# Shaping a minibinder to an ASCH domain surface

A protein surface that mixes greasy side chains with charged ones poses a chemical problem: a binder must cover the hydrophobic patches without stripping water from polar groups that it cannot pair. The site here, on an ASCH domain-containing protein from Desulfobotulus, was such a surface, built largely of loops and strands. All structures and effects described are predictions, and none rests on a binding measurement.

Target sequence: MNEDRTIILDRFLKSIDTLYNNIRFWLSPYGLSILQEEIEIAEEASGTYKANKFIIQDDKNETIASIIPVGAWVIAANGRVDLIGKLDKVIIVNLEKDGLLQSPSVKAGDYQDTATKQFYKGIKQAGWYWIEDKRRGKAHLLDKELFFELLSEVSDYEF

Starting minibinder, 93 residues: SKEKTKKFVEEFFKIIKEEQEKYDDNDENNAYILFLKAVFNIFYEAIEEIKKEGKLSYEEAKEYLKSKKKRIQDLNGLEIPDKLWELFIKFLQ

Predicted starting complex, target first:
């Protein structure tokens, strides 16, 4: 694995740690159990690597929802995790300020398009974002309020 | 060849134009069009590498590209149009 790929993977894993710390803090007043379990992820760019899924349980040790890392090499994002509950799944991606990541400019043979590209518009800060509409590139910063709305959406748990 | 690559690019932009015409303003379709352009680059590079190395049969290369298509679609939650997939397979030979 070359040095650039190592940097990308390390950045993704560190951003997951940040996400989990924030969610743990947001959940702390509610008396819920939190588990982290190691999983193995395989991506063509990196081979296999280890990451933790984050499991939220009620007071009876029943799973309310889980956050599962999906991959670091996602088009237009610095990585993806899914929030998965009994009722639904939502996609959460890591974005940089302005949402700009390198190419999707087209290059083939002598043809070259070098225009700067932006998948997600209106991204004012780096962070984790819920993807509302993948085709239109609509994404919303994942804060405490949005997290609890999404948690209710994907699960049948009442807070 | 240069001529084959030129035709491949021309056919791709035809598909892009058709996709753009399905929707009004660029804001409603920008991310999807950019997704398709990223997909084009990924598959162009993959096919060129397969041809350069010469290690895969046509069927092995097709299965590799099919697996890559599925993974990209799964990771991004967006589908690659059948016309674009057919174009990639045609370019592979």
């Amino acid at each position: 694995m070359n040095e650039d790929r190592t940097i990308i993977l390390d950045r993704f894993l560190k951003s997951i740690d940040t996400l989990y710390n924030n969610i743990r803090f947001w959940l702390s007043p509610y008396g819920l159990s939190i588990l982290q379990e190691e999983i193995e992820i395989a991506e063509e760019a990196s081979g296999t690597y280890k990451a933790n899924k984050f499991i939220i349980q009620d007071d009876k040790n029943e799973t309310i929802a889980s956050i599962i890392p999906v991959g670091a090499w996602v088009i237009a994002a610095n990585g993806r995790v899914d929030l998965i509950g009994k009722l639904d799944k939502v996609i959460i991606v890591n974005l940089e300020k302005d949402g700009l990541l390198q190419s999707p400019s087209v290059k083939a043979g002598d043809y070259q398009d070098t225009a700067t590209k932006q998948f997600y518009k209106g991204i004012k800060q780096a962070g984790w974002y819920w993807i509302e509409d993948k085709r239109r590139g609509k994404a919303h910063l994942l804060d405490k309020e949005l997290f609890f709305e999404l948690l209710s959406e994907v699960s049948d748990y009442e807070f | 060849s240069k001529e084959k690559t030129k035709k491949f690019v021309e056919e791709f932009f035809k598909i892009i134009k058709e996709e753009q015409e399905k929707y009004d303003d660029n804001d409603e379709n920008n991310a999807y069009i950019l997704f398709l352009k990223a997909v084009f680059n990924i598959f162009y590079e993959a096919i060129e590498e397969i041809k350069k190395e010469g290690k895969l049969s046509y069927e092995e290369a097709k299965e590799y590209l099919k697996s890559k298509k599925k993974r990209i679609q799964d990771l991004n939650g967006l589908e690659i149009p059948d016309k674009l997939w057919e174009l990639f397979i045609k370019f592979l030979q």

Each variant was built on the running best and compared with it. Swaps always refer to binder residues.

## 1. N30K/L78M

Both swaps fell in binder loops, where N30 grazed target K121 and L78 rested against target K134. The variant was predicted to bind worse. K30 brushed target R135, and M78 reached target F119 as well as K134. Bringing a lysine near an arginine may have been unfavorable, but either swap could have been responsible.

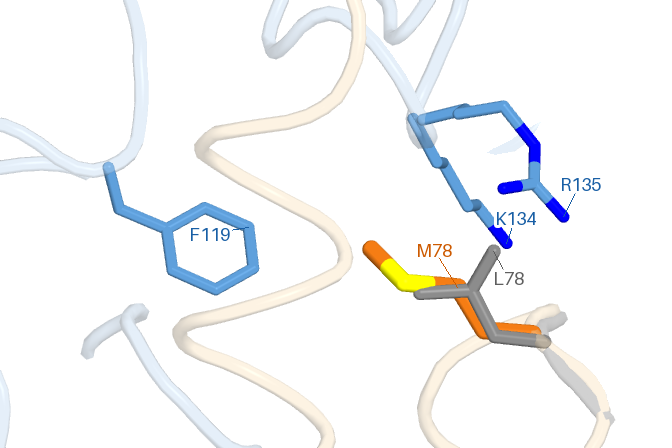
L78M beside target F119, K134 and R135, with the old side chain gray, the new one orange and target residues blue. Throughout, dashed lines are the polar contacts of just the one model drawn; some don't hold up in repeat predictions, and the text doesn't count them.

## 2. N76Q/L78G

Binder N76, in helix 3, lay against target I75 and hydrogen-bonded to its backbone, while L78 touched target K134. Together the swaps were expected to reduce affinity. Q76 kept those interactions and added contacts with target V74 and K134, but G78 made no lasting contact. Lost leucine packing and a floppier loop plausibly outweighed the additions.

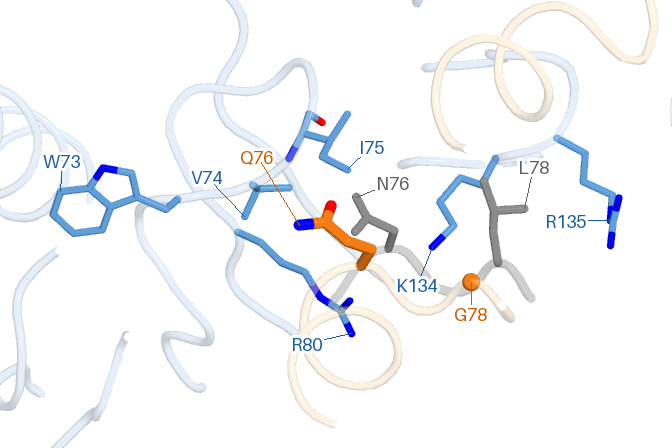
N76Q/L78G near target V74, I75, R80, K134 and R135.

## 3. D74P

The backbone of binder D74, in helix 3, hydrogen-bonded to target R80. Proline here was predicted to be strongly deleterious. No reliable binding arrangement emerged, so its contacts could not be read. Proline lacks an amide hydrogen and restricts the backbone, so it may have distorted this stretch.

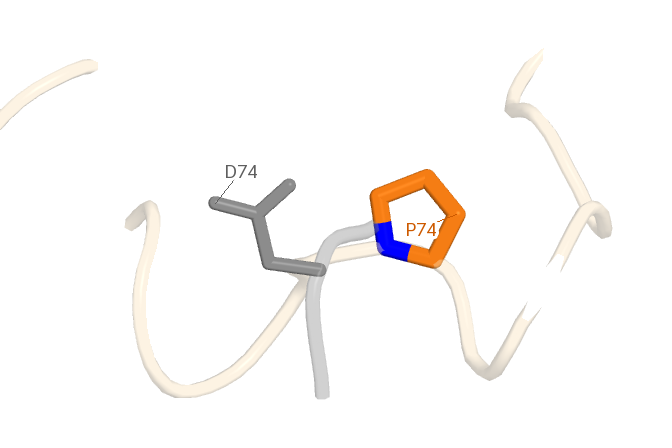
D74P laid onto the earlier design's pose, with no target residue close enough to draw.

## 4. E19I/L75I

Binder E19, in helix 1, made no persistent target contact. L75, in helix 3, sat against target V70, and its backbone hydrogen-bonded to target R80. This pair was expected to enhance affinity, and it became the running best. Binder I75 kept both interactions and also met target G71 and V74, while I19 stayed off the interface. Isoleucine's branching may have suited this hydrophobic patch, though an indirect contribution from I19 could not be excluded.

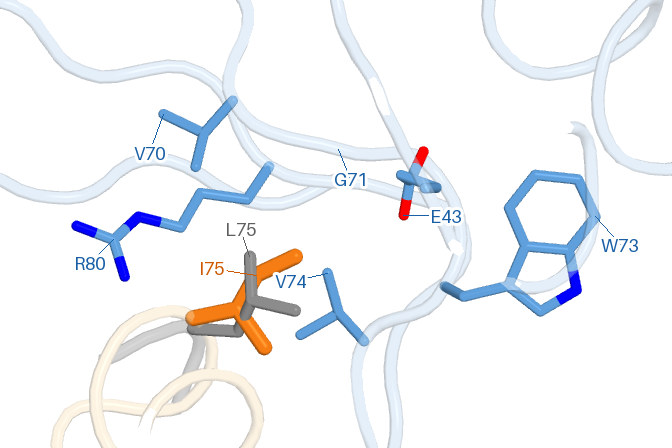
L75I among target V70, G71, V74 and R80.

## 5. A38L

Binder A38, in helix 2, set its methyl group against target I75. With leucine there, the design was predicted to bind worse. L38 touched target L101 and P104 in addition to I75, and binder Y44 gained contact with target K107. The extra contacts did not explain the loss, but the larger side chain may have crowded a snug fit.

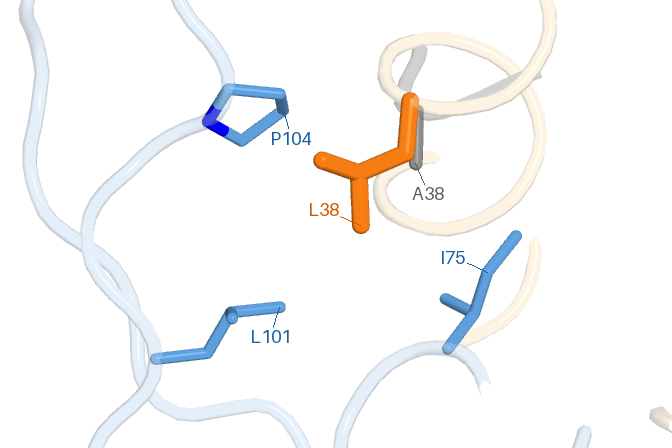
A38L facing target I75, L101 and P104.

## 6. V39S

The next helix 2 residue, V39, only skimmed target I75. Serine was predicted to be highly deleterious. S39 skimmed the same residue, so the contacts offered no explanation. Valine may have supported the binder's own hydrophobic core, where a small polar group would fit poorly.

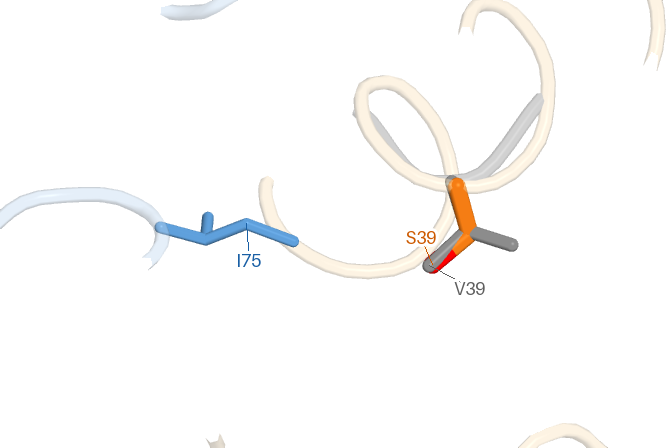
V39S next to target I75.

## 7. K37M/N41I

In helix 2, K37 formed a salt bridge with target D113, N41 hydrogen-bonded to the backbone of target S105 and K107, and both touched target V106. The double swap was expected to reduce affinity sharply. M37 moved to target F119 and I41 lay on S105 and V106, with the polar links gone. The binder shifted, and its F12 and F13 left V106. Those polar links had probably helped hold the helix in register.

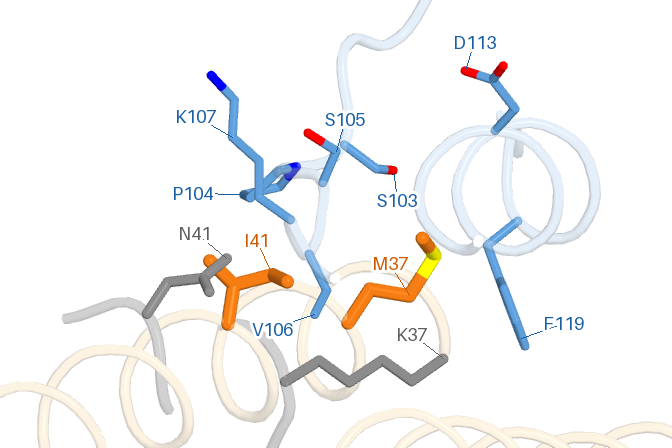
K37M/N41I near target S105, V106, K107, D113 and F119.

## 8. V9G/L34K

Binder V9, in helix 1, leaned on target Y111, and L34, in helix 2, covered target K117 and F119. The variant was predicted to bind much worse. G9 scarcely reached the target, while K34 kept F119 and hydrogen-bonded to the backbone of target Q118. Glycine may have loosened helix 1, and lysine put a positive charge close to K117. Their separate costs were unknown.

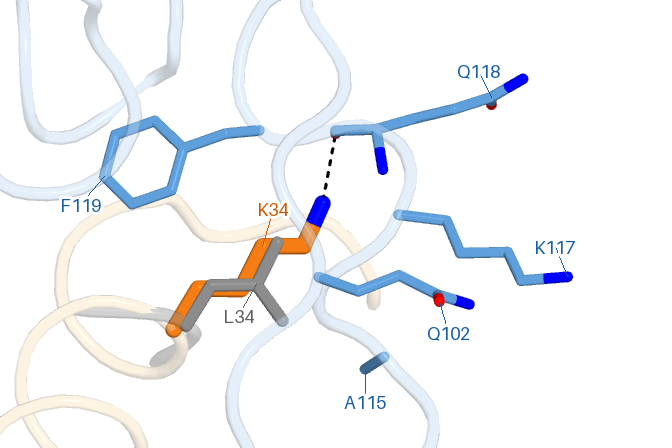
L34K beside target K117, Q118 and F119.

## 9. Y23N/I75K

Binder Y23, in a loop, hydrogen-bonded to target R135, and binder I75 covered target V70, G71 and V74. The prediction for this pair was strongly deleterious. N23 lost its hydrogen bond and merely grazed target R136. K75 kept the backbone bond to target R80 and formed a salt bridge with target E43, but abandoned the hydrophobic patch, and the binder shifted. The new ion pair apparently could not repay the combined losses.

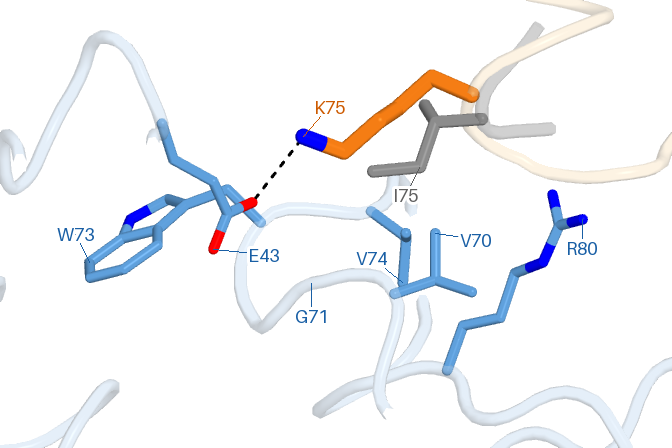
I75K with target E43, V70, G71, V74 and R80.

## 10. G77A

Binder G77, in the loop after helix 3, made glancing contact with target R80. Alanine was predicted to be beneficial, and this variant became the running best. A77 lightly touched both R80 and target I91. Its methyl group may have filled a small gap or steadied the loop, since alanine allows fewer backbone conformations than glycine.

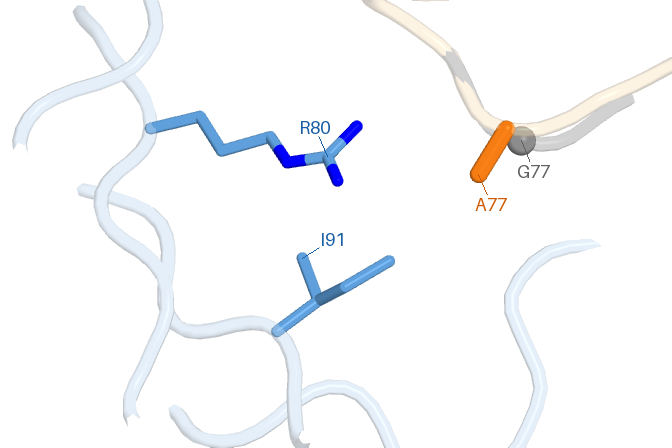
G77A near target R80 and I91.

## 11. I75M

In the new running best, binder I75 nestled against target V70 and V74, with its backbone bonded to target R80. Methionine was expected to reduce affinity. M75 retained all of this and also touched target G71, so lost contacts were not the explanation. Its flexible, unbranched chain may have cost more to immobilize than isoleucine's compact one.

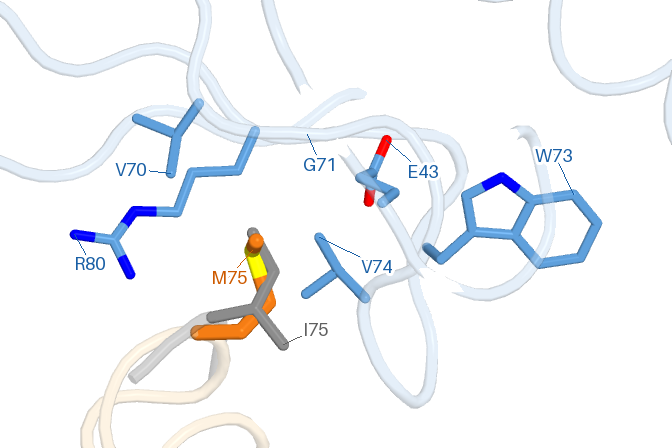
I75M among target V70, G71, V74 and R80.

## 12. E45P

Binder E45, in helix 2, lay against target V106. The change to proline was predicted to be neutral, and it was not carried forward. P45 kept only a faint contact with V106. The glutamate's packing therefore seemed dispensable, although the contacts did not reveal why the helix tolerated proline.

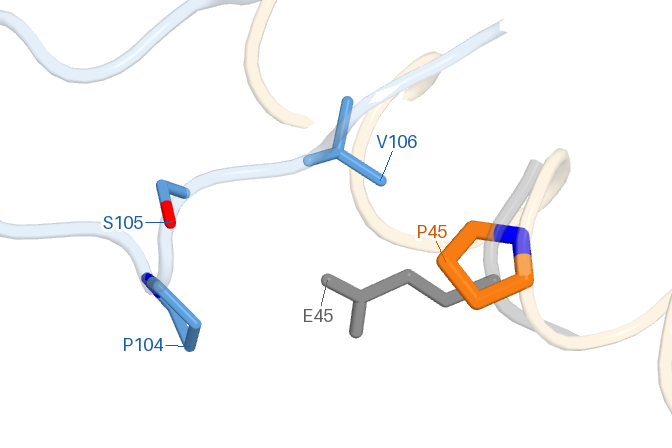
E45P beside target P104, S105 and V106.

## 13. A31L

Binder A31, early in helix 2, fitted against target F119 and R136. Leucine was predicted to make the design bind far worse. L31 touched target F119, Y120, K134 and G137 and formed a backbone hydrogen bond with target R135. However, binder F35 lost F119, and binder N76 lost a hydrogen bond to K134. The added bulk probably pried these neighbors from their partners.

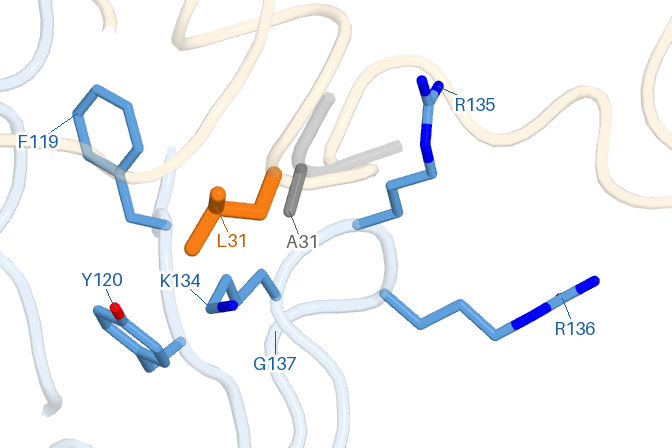
A31L surrounded by target F119, Y120, K134, R135, R136 and G137.

## 14. F35V

Binder F35, in helix 2, bridged target I75 and F119. Valine was expected to reduce affinity greatly. V35 still touched both, so the list of partners concealed the difference. Valine probably buried much less surface than the aromatic ring, and it is also a weaker helix former.

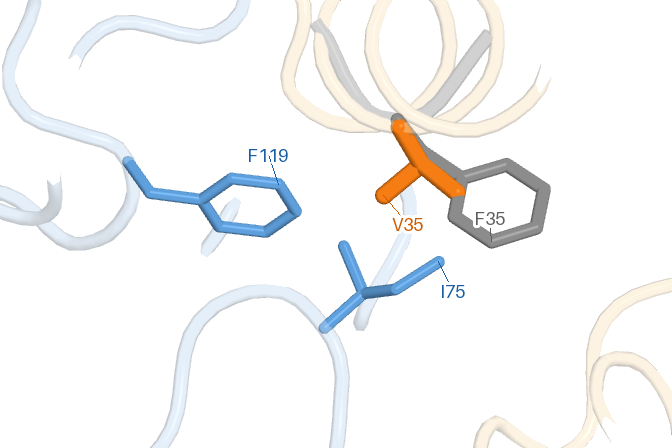
F35V between target I75 and F119.

## 15. T5S/K68A

Binder T5, in helix 1, touched target A108, and K68, in helix 3, formed a salt bridge with target E44. This variant was predicted to bind worse. Neither S5 nor A68 kept a stable contact with the target. Losing the threonine methyl, the ion pair or both could account for the result.

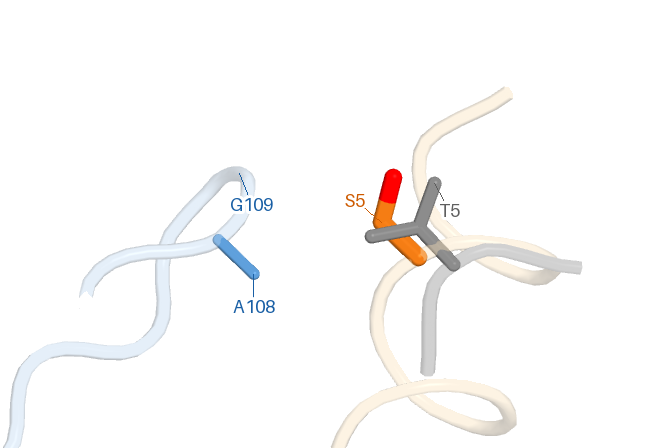
T5S near target A108 and G109.

## The final design and what this target wants

The overall best carried E19I/L75I/G77A. It was predicted to bind far better than the start, and its interface was modelled with confidence.

Final sequence: SKEKTKKFVEEFFKIIKEIQEKYDDNDENNAYILFLKAVFNIFYEAIEEIKKEGKLSYEEAKEYLKSKKKRIQDINALEIPDKLWELFIKFLQ

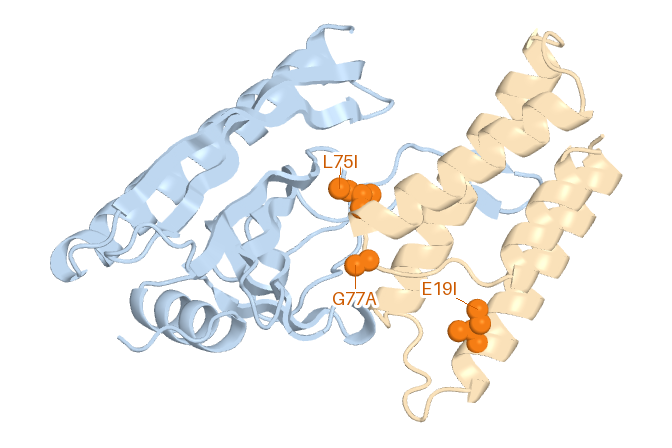
The final complex, with the target pale blue, the binder pale orange and side chains that differ from the start as orange spheres.

The predictions favored a closely fitted hydrophobic center on binder helix 2: a large aromatic at 35 against target I75 and F119, flanked by small alanines at 31 and 38. Valine was preferred to serine at 39, despite hardly touching the target. At the end of helix 3, they favored compact, branched isoleucine at 75 over target V70 and V74, an undisturbed backbone at 74 facing target R80, and alanine at 77.

Other positions were changed only in pairs, so their individual importance was less certain. The modelled preference was to keep hydrophobic binder V9, L34 and L78, along with T5, and to preserve the polar groups of Y23, K37, N41, K68 and N76, which paired with target side chains or backbone in the course of these designs.

The predictions argued against bulk at 31 or 38, a small side chain at 35, proline at 74, and long, flexible or charged residues at 75. They favored a good fit over extra contacts, especially where those contacts displaced a neighbor.